# An antibody Fv against a Rickettsiales isomerase

A binder at this site must cover nonpolar side chains on helices and loops while accommodating the amides, acids and bases scattered among them. The target is 5-carboxymethyl-2-hydroxymuconate Delta-isomerase from Rickettsiales. All structures and effects on binding are computational predictions, not measurements.

Target sequence: MPHAVIEYTTNVNYPTEFAKITQIVHNVMIQSKLFSVKDIKTRSHKIDDFLLGEKGRQGSFVHVTIYLLEGRTILQKQTLSETLLEALQAPLINVDQLTINIQEIVKDTYRKHVRS

Starting Fv: VH: QVQLVQSGAEVKKPGSSVKVSCKASGGTFDFSNGGWVRQAPGQGLEWVGSVQDYLDTTNYARKFQGRVTITADKSSNIAYMELTSLRFEDTAVYYCARAGEIEEDEDEGGLIFGLAVWGQGTTVTVSS VL: QSALTQPPSASGSPGQSVTISCTGTYNDDRYMDAISWYQQHAGKVPKLMIFEATKRPSGVPDRFSGSKSGNTASLTVSGLQAEDEADYYCSSNRGFFKYVVFGGGTKLTVL

Structure prediction before any mutation:
Amino acid sequence: MPHAVIEYTTNVNYPTEFAKITQIVHNVMIQSKLFSVKDIKTRSHKIDDFLLGEKGRQGSFVHVTIYLLEGRTILQKQTLSETLLEALQAPLINVDQLTINIQEIVKDTYRKHVRS
Amino acid sequence: QVQLVQSGAEVKKPGSSVKVSCKASGGTFDFSNGGWVRQAPGQGLEWVGSVQDYLDTTNYARKFQGRVTITADKSSNIAYMELTSLRFEDTAVYYCARAGEIEEDEDEGGLIFGLAVWGQGTTVTVSS
Amino acid sequence: QSALTQPPSASGSPGQSVTISCTGTYNDDRYMDAISWYQQHAGKVPKLMIFEATKRPSGVPDRFSGSKSGNTASLTVSGLQAEDEADYYCSSNRGFFKYVVFGGGTKLTVL
Repeated sequence: MPHAVIEYTTNVNYPTEFAKITQIVHNVMIQSKLFSVKDIKTRSHKIDDFLLGEKGRQGSFVHVTIYLLEGRTILQKQTLSETLLEALQAPLINVDQLTINIQEIVKDTYRKHVRS
Repeated sequence: QVQLVQSGAEVKKPGSSVKVSCKASGGTFDFSNGGWVRQAPGQGLEWVGSVQDYLDTTNYARKFQGRVTITADKSSNIAYMELTSLRFEDTAVYYCARAGEIEEDEDEGGLIFGLAVWGQGTTVTVSS
Repeated sequence: QSALTQPPSASGSPGQSVTISCTGTYNDDRYMDAISWYQQHAGKVPKLMIFEATKRPSGVPDRFSGSKSGNTASLTVSGLQAEDEADYYCSSNRGFFKYVVFGGGTKLTVL
């Protein structure tokens, strides 16, 4: 753990390659000092079938979910989500809605293997 | 235990510059979770600024904008604060400081939201 | 920019309790959750006493306690001792040390 997952709609001319957005999210995860750098897993998913409220398919959004182990403090989680939102404002200027969610994972049911 | 060791005291003339160093020992240095603090004689603590290397941003307090440069060299474990166009009121002790960490498990860390580790301070005196 | 206001001085006799306030001018009281407190003896480096408003680092006596209510954080020193005579600073932190502000400091005198 952690995992950062980015979902983005395909109806936007993003001002930069989306790989750069993925890199920004990854760099915020590193900067936070909440995680071992080697364990940070960041990825993006292109979403082709979407609706945003009354705008329907004319609306656009980017949603970031951060999965982290339970036991983080509310302050740590709040600071992480606020920092992500701030870092993504300019590069995602053409997106109608940008949302960040912090999702806790139960430690006792999480398993990890690292290839030696 | 990480220790921060700063460069020695300096006496400077108005209009000159000073570059204070802060070397980490006993661990890996990461200046991104800390910054520089100064204290003029008889005065309180004052934030100078920090860098966030992974975000490629620098964050300087307004009164230092245009006169301060904060950098870090990860290969040597040394951070630097350079202050130019020195004024009499820049006479102060300059500290480097960083956050502490809480180990939660082998692959997850916790950040102490407070400056837990301080350098010994560097006295900069500006006089003619 | 947010400012943090502290009383310039406080005093108490040995064995008493003293409370030092730190009041923000910002209406978002979440910044008070990130308040830290520093003790500084004359001629010494600051020492972290409280972080995240209420937590003590290892090695800080439990007679030092932090609290918050609304836009005010407080440091309470109980069982006051002569060695507690020092300057005390509150500080706020946002964005992983991107935005840091210190209060003006409180000189604590032990009578």

H: and L: mark the binder's heavy and light chains, each numbered sequentially; unprefixed residues belong to the target. Each step is compared with the parent, the best design so far.

## CDR-H3

Step 1 introduces H:F113G, and predicted affinity worsens. The parent's phenyl ring rests against Leu75, Gln76 and Thr79, whereas the variant cannot be placed reliably. Removing the side chain probably uncovers this helical patch.

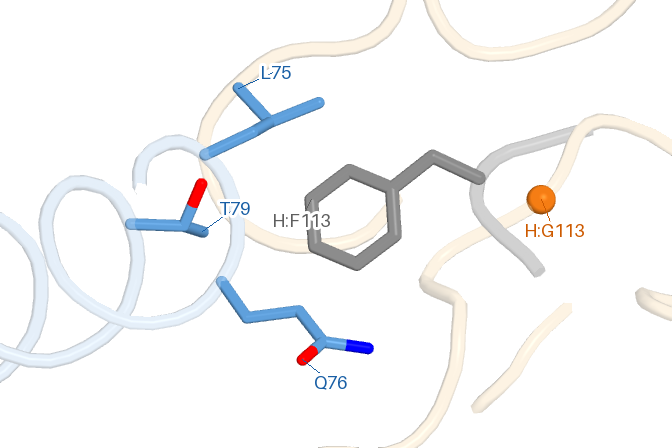
H:F113G overlaid on the parent pose near Leu75, Gln76 and Thr79, with the old side chain gray, the new orange and target residues blue. Here and below, any dashes link polar atoms that lie close in one sampled model; the text goes by what most predictions agree on, which may be fewer bonds.

Under H:D107L in step 2, predicted affinity falls sharply. H:Asp107 makes backbone hydrogen bonds with Ser36 and a salt bridge with Lys112, although it lies near the like-charged Asp39. The variant's pose is uncertain, but leucine plausibly suits these polar surroundings poorly.

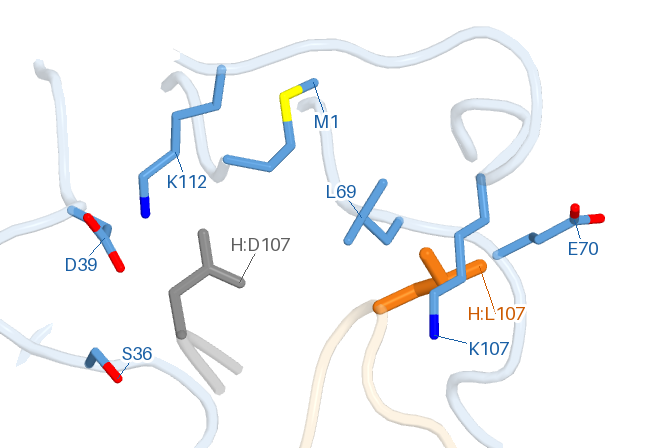
H:D107L overlaid on the parent pose near Ser36, Asp39 and Lys112.

## Around Glu86 and Arg72

For step 3, L:G95N, the result is much better predicted binding. Glycine only grazes Thr79 and Thr83, while asparagine hydrogen-bonds to Glu86, suggesting that this carboxylate has room for another donor. Elsewhere, H:Asn33 gains a bond to the Gln31 backbone and H:Asp30 loses packing against Lys33. This variant becomes the parent.

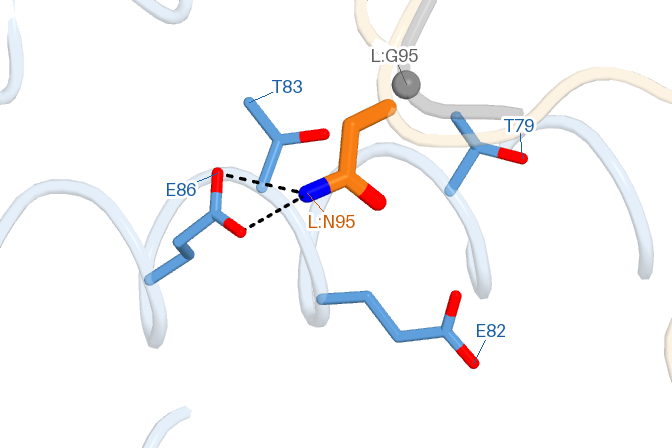
L:G95N beside Thr79, Thr83 and Glu86.

In step 4, H:E108Q is expected to leave affinity about intact. Glutamine gives up the salt bridge to Arg72 but still lies against it and hydrogen-bonds to the Glu70 backbone. These interactions may roughly compensate. The parent keeps glutamate.

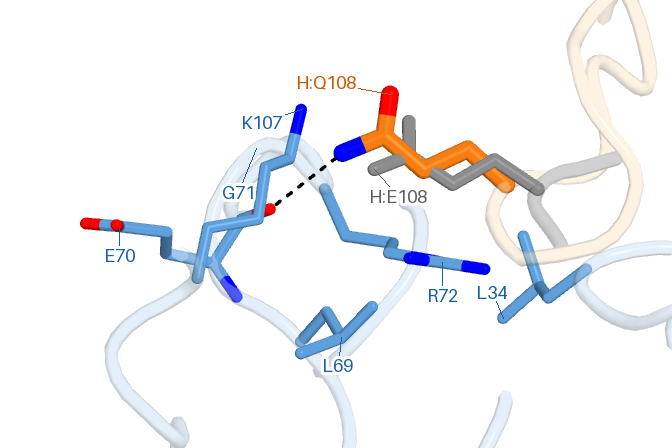
H:E108Q beside Glu70 and Arg72.

## The Leu75 patch and the Lys33–Ser36 loop

Step 5 combines H:L55I, H:E101T, H:F113L and L:E52F; predicted affinity worsens greatly. In the parent, H:Leu55 meets Asn27 and Val28, H:Glu101 skims Lys33, and H:Phe113 and L:Glu52 share Leu75. No dependable pose emerges, and no single mutation can be blamed.

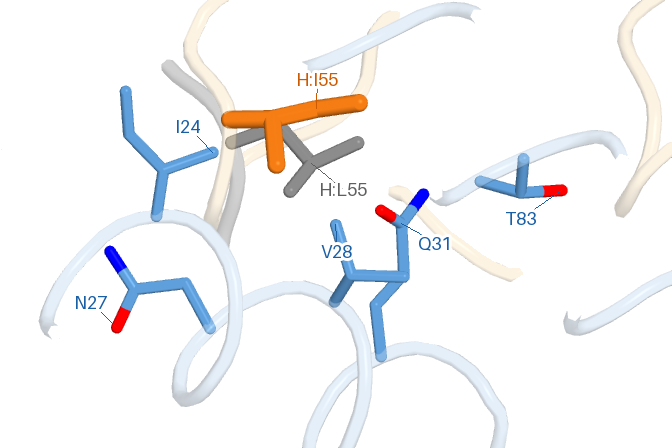
H:L55I near Asn27, Val28 and Gln31.

Under H:D53P, H:E104L, H:G109P and H:F113L in step 6, predicted affinity goes up. H:Pro109 trades glycine's backbone hydrogen bond with Leu34 for packing against Phe35, and may also stiffen CDR-H3. H:Leu113 retains only Leu75 among the ring's partners. H:Leu104 brushes Gly71 and Arg72, where the parent's glutamate has no stable contact, and H:Pro53 remains marginal to Gln31. H:Asn33 shifts to the Ser32 backbone and Lys33. Credit belongs to the set, which is carried forward.

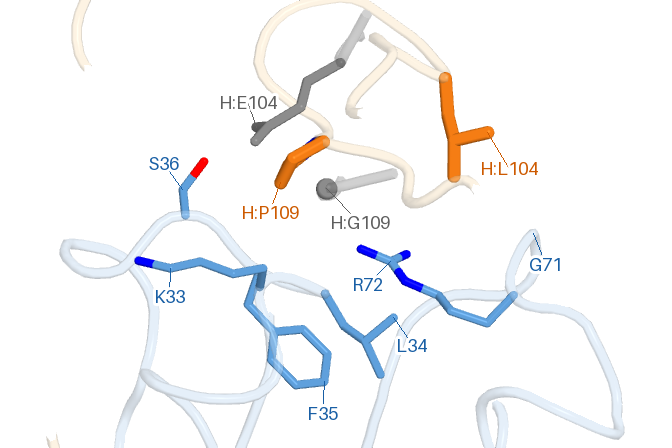
H:G109P and H:E104L near Leu34, Phe35, Gly71 and Arg72.

The verdict on H:N33D with H:P109N, step 7, is far poorer predicted binding. H:Asn33 bonds to the Ser32 backbone and H:Pro109 covers Phe35; the variant's placement is unresolved. Aspartate lacks asparagine's side-chain donor, and asparagine lacks proline's nonpolar ring, so either could contribute.

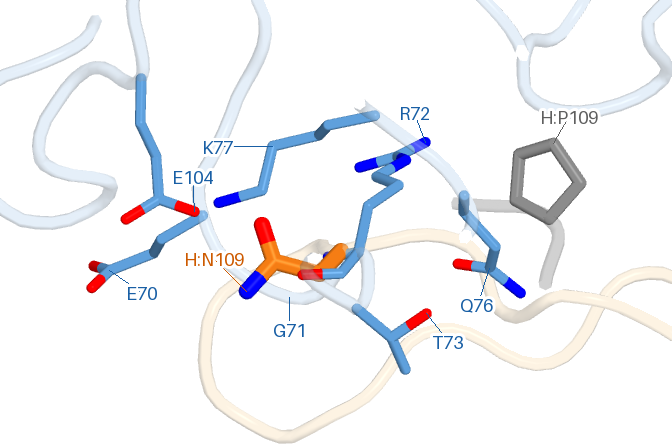
H:P109N overlaid on the parent pose near Gly71, Arg72 and Thr73.

In step 8, H:P109R with L:F96Y is expected to lower affinity substantially. H:Arg109 contacts Leu34 instead of Phe35. L:Phe96 sits among Ser32, Leu34, Thr79, Leu80 and Thr83; tyrosine loses the packing against the leucines, reaches Gln31 and hydrogen-bonds to the Leu80 backbone. Both mutations bring polar groups to nonpolar contacts, a possible cost that the new bond does not appear to repay.

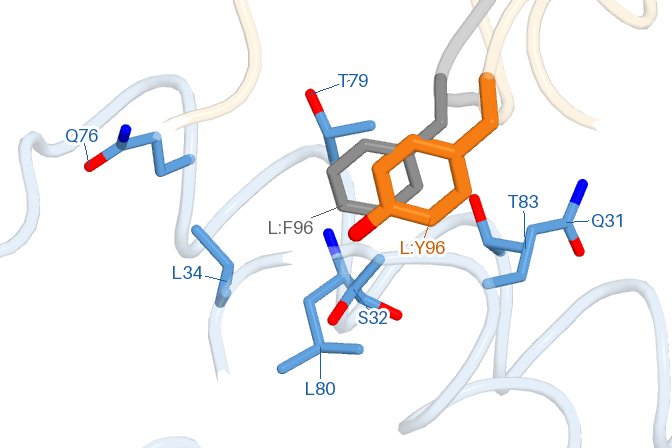
L:F96Y among Ser32, Leu34, Thr79, Leu80 and Thr83.

## CDR-H2 and the Gln31 helix

Step 9 brings H:Y54R, H:E101R, H:L113I and L:Y99I, and predicted affinity is far worse. In the parent, H:Tyr54 lies over Ile30 and Gln31, H:Leu113 meets Leu75, and L:Tyr99 hydrogen-bonds to Glu86. The variant has no trustworthy pose. Losing the tyrosines could matter, as could a positive charge at H:101 near Lys33.

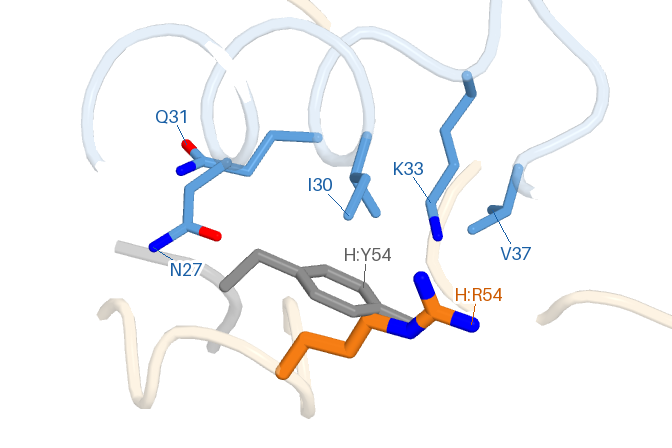
H:Y54R near Asn27, Ile30, Gln31 and Lys33.

Under H:Q52T and H:P53H in step 10, predicted affinity drops steeply. Threonine hardly reaches Gln31, against which glutamine rests, and histidine is as peripheral as proline. H:Ser32 loses its bond to Gln31, and H:Tyr54 loses its backbone bond to Asn27 while gaining contact with Val28 and Thr83. CDR-H2 may have settled less favorably.

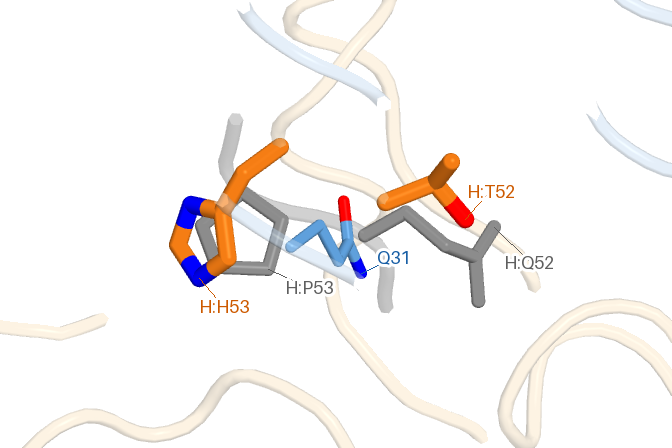
H:P53H and H:Q52T beside Gln31.

For step 11, H:Y54E, H:L55K, L:E52R and L:F96L, the outcome is much poorer predicted binding. Charges replace the CDR-H2 side chains covering Val28 and Ile30. The parent's L:Glu52, which hydrogen-bonds to Thr73, is reversed in charge, and the ring between Leu34 and Leu80 is removed. With no credible pose, these possible costs cannot be separated.

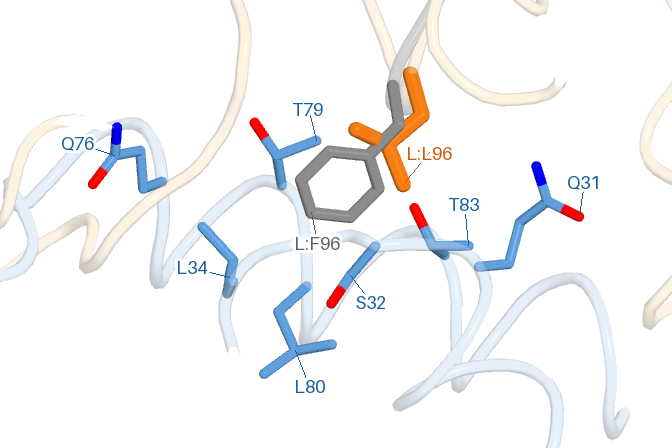
L:F96L overlaid on the parent pose near Leu34, Thr79, Leu80 and Thr83.

In step 12, H:Q52R with H:Y54N is expected to reduce affinity greatly. Arginine preserves contact with Gln31. Asparagine lies against Asn27 and Gln31 but loses tyrosine's Ile30 contact and backbone bond to Gln31. A small amide may cover this helix inadequately, though the arginine could also be responsible.

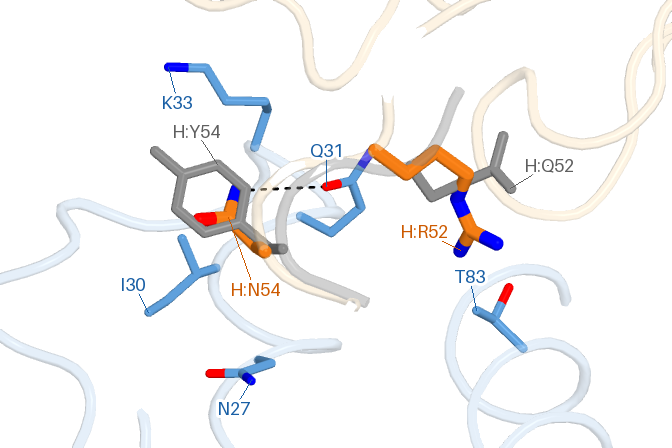
H:Y54N and H:Q52R near Asn27, Ile30 and Gln31.

## CDR-H3 and the surrounding loops

Step 13 introduces H:E108P, and predicted affinity worsens. Proline touches Gly71 in place of the Arg72 salt bridge, and neighboring H:Asp107 loses its backbone bond to Ser36. Since glutamine is tolerated here, lost hydrogen bonding or a constrained backbone is a likelier explanation than lost charge alone.

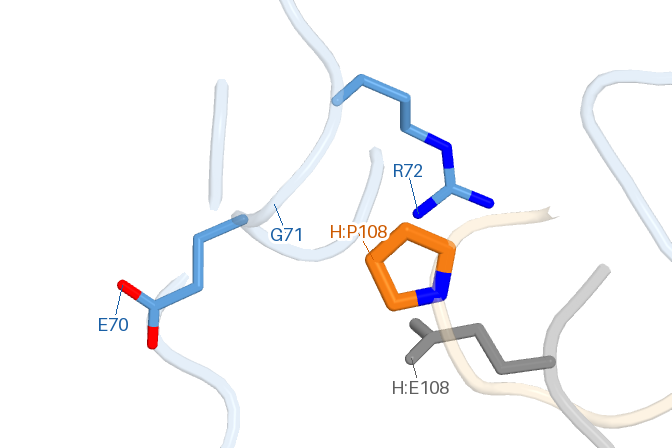
H:E108P near Gly71 and Arg72, with the parent overlaid on the new pose.

Under H:Y54W and H:I102Y in step 14, predicted affinity rises. Tryptophan preserves the backbone bonds to Asn27 and Gln31 and the packing against Ile30 and Gln31, and extends across Asn27. H:Glu108 also gains contact with Leu69. Neither residue at H:102 engages the target consistently, so the larger indole is a plausible but unisolated cause. Both mutations enter the parent.

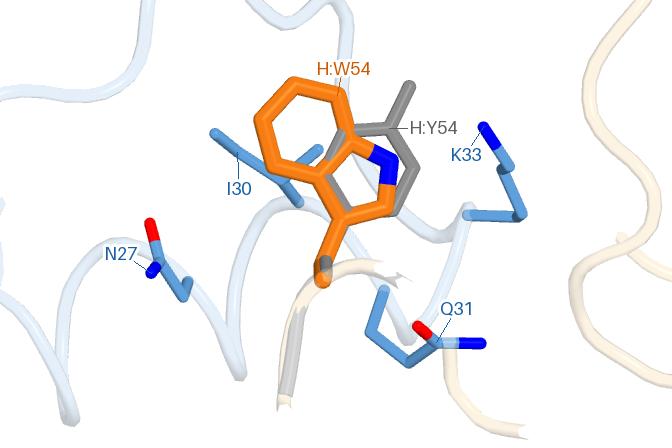
H:Y54W beside Asn27, Ile30 and Gln31.

The result for H:N33L, H:L55F, H:L113I and L:N95P, step 15, is far weaker predicted binding. The replaced asparagines bond to the Ser32 backbone and Glu86, which neither new side chain can do. The leucine contacts at Val28 and Leu75 also face new shapes. The variant cannot be positioned with confidence, leaving the cause open.

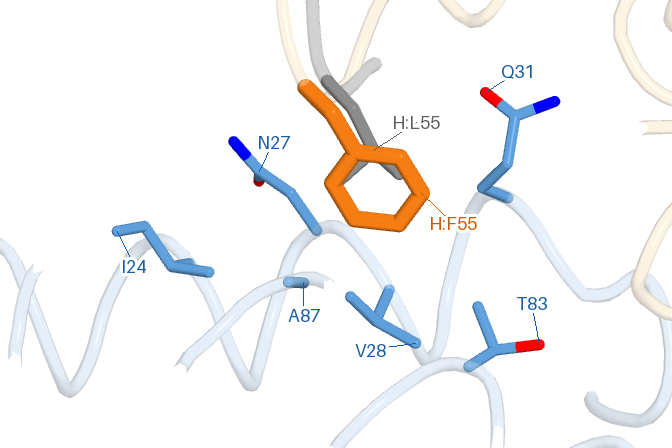
H:L55F overlaid on the parent pose near Asn27, Val28 and Gln31.

In step 16, H:D107E with H:L113I is expected to lower affinity. Glutamate keeps the Ser36 backbone bond and adds a Lys112 salt bridge, while isoleucine retains Leu75 and Gln76. These contacts do not explain the decline, although H:Pro109 loses packing against Ser36 and L:Glu52 against Thr73.

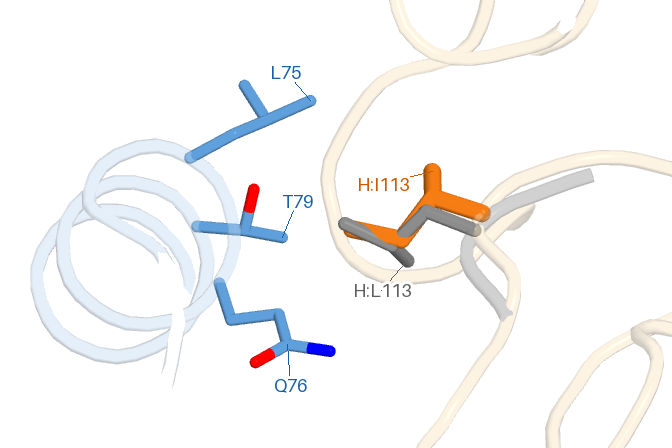
H:L113I near Leu75, Gln76 and Thr79.

Step 17 applies the reversions H:W54Y and L:N95G, and predicted affinity worsens. Tyrosine gives up packing against Asn27, glycine forfeits the Glu86 bond and most contact with Thr83, and L:Phe96 also loses Thr83. This agrees with step 3 but does not isolate tryptophan's contribution.

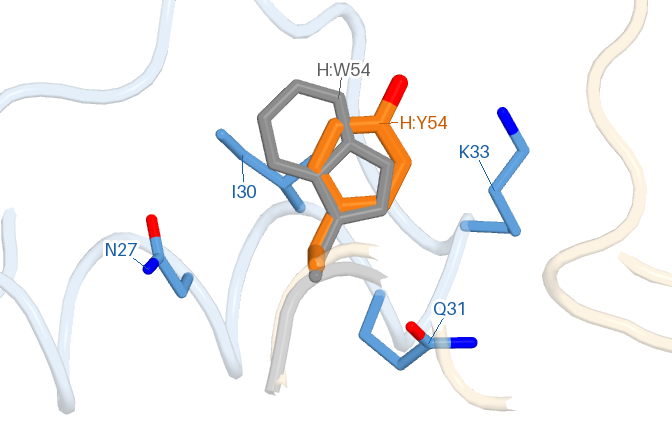
H:W54Y beside Asn27, Ile30 and Gln31.

## The assembled interface

The best design comes from step 14 and carries H:D53P, H:Y54W, H:I102Y, H:E104L, H:G109P, H:F113L and L:G95N. It is predicted to bind far better than the starting Fv, with a confidently modelled interface.

Final Fv: VH: QVQLVQSGAEVKKPGSSVKVSCKASGGTFDFSNGGWVRQAPGQGLEWVGSVQPWLDTTNYARKFQGRVTITADKSSNIAYMELTSLRFEDTAVYYCARAGEYELDEDEPGLILGLAVWGQGTTVTVSS VL: QSALTQPPSASGSPGQSVTISCTGTYNDDRYMDAISWYQQHAGKVPKLMIFEATKRPSGVPDRFSGSKSGNTASLTVSGLQAEDEADYYCSSNRNFFKYVVFGGGTKLTVL

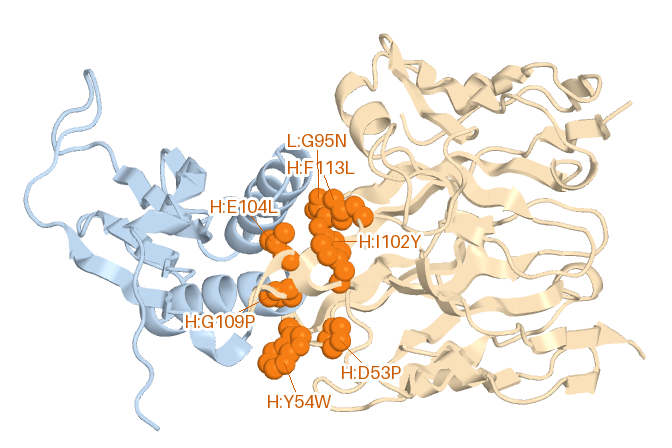
The final complex, with the target pale blue, the binder pale orange and side chains that differ from the start as orange spheres.

The predictions favor nonpolar coverage bordered by hydrogen bonds. The clearest single gain is asparagine at L:95, which joins L:Lys98 and L:Tyr99 around Glu86. Evidence from combined mutations supports a large aromatic at H:54 over Asn27, Ile30 and Gln31, leucine at H:55 beside Val28, proline at H:109 against Phe35, and phenylalanine at L:96 between Leu34 and Leu80. Leu75 is best met by a substantial hydrophobic side chain at H:113, either leucine or phenylalanine.

At the polar contacts, the models favor aspartate at H:107 and glutamate or glutamine at H:108, with H:Asn33 and H:Gln52 retained beside Ser32 and Gln31. They argue against glycine at H:113, leucine at H:107 and proline at H:108 and, less directly, against small polar or charged replacements at H:54 and H:109.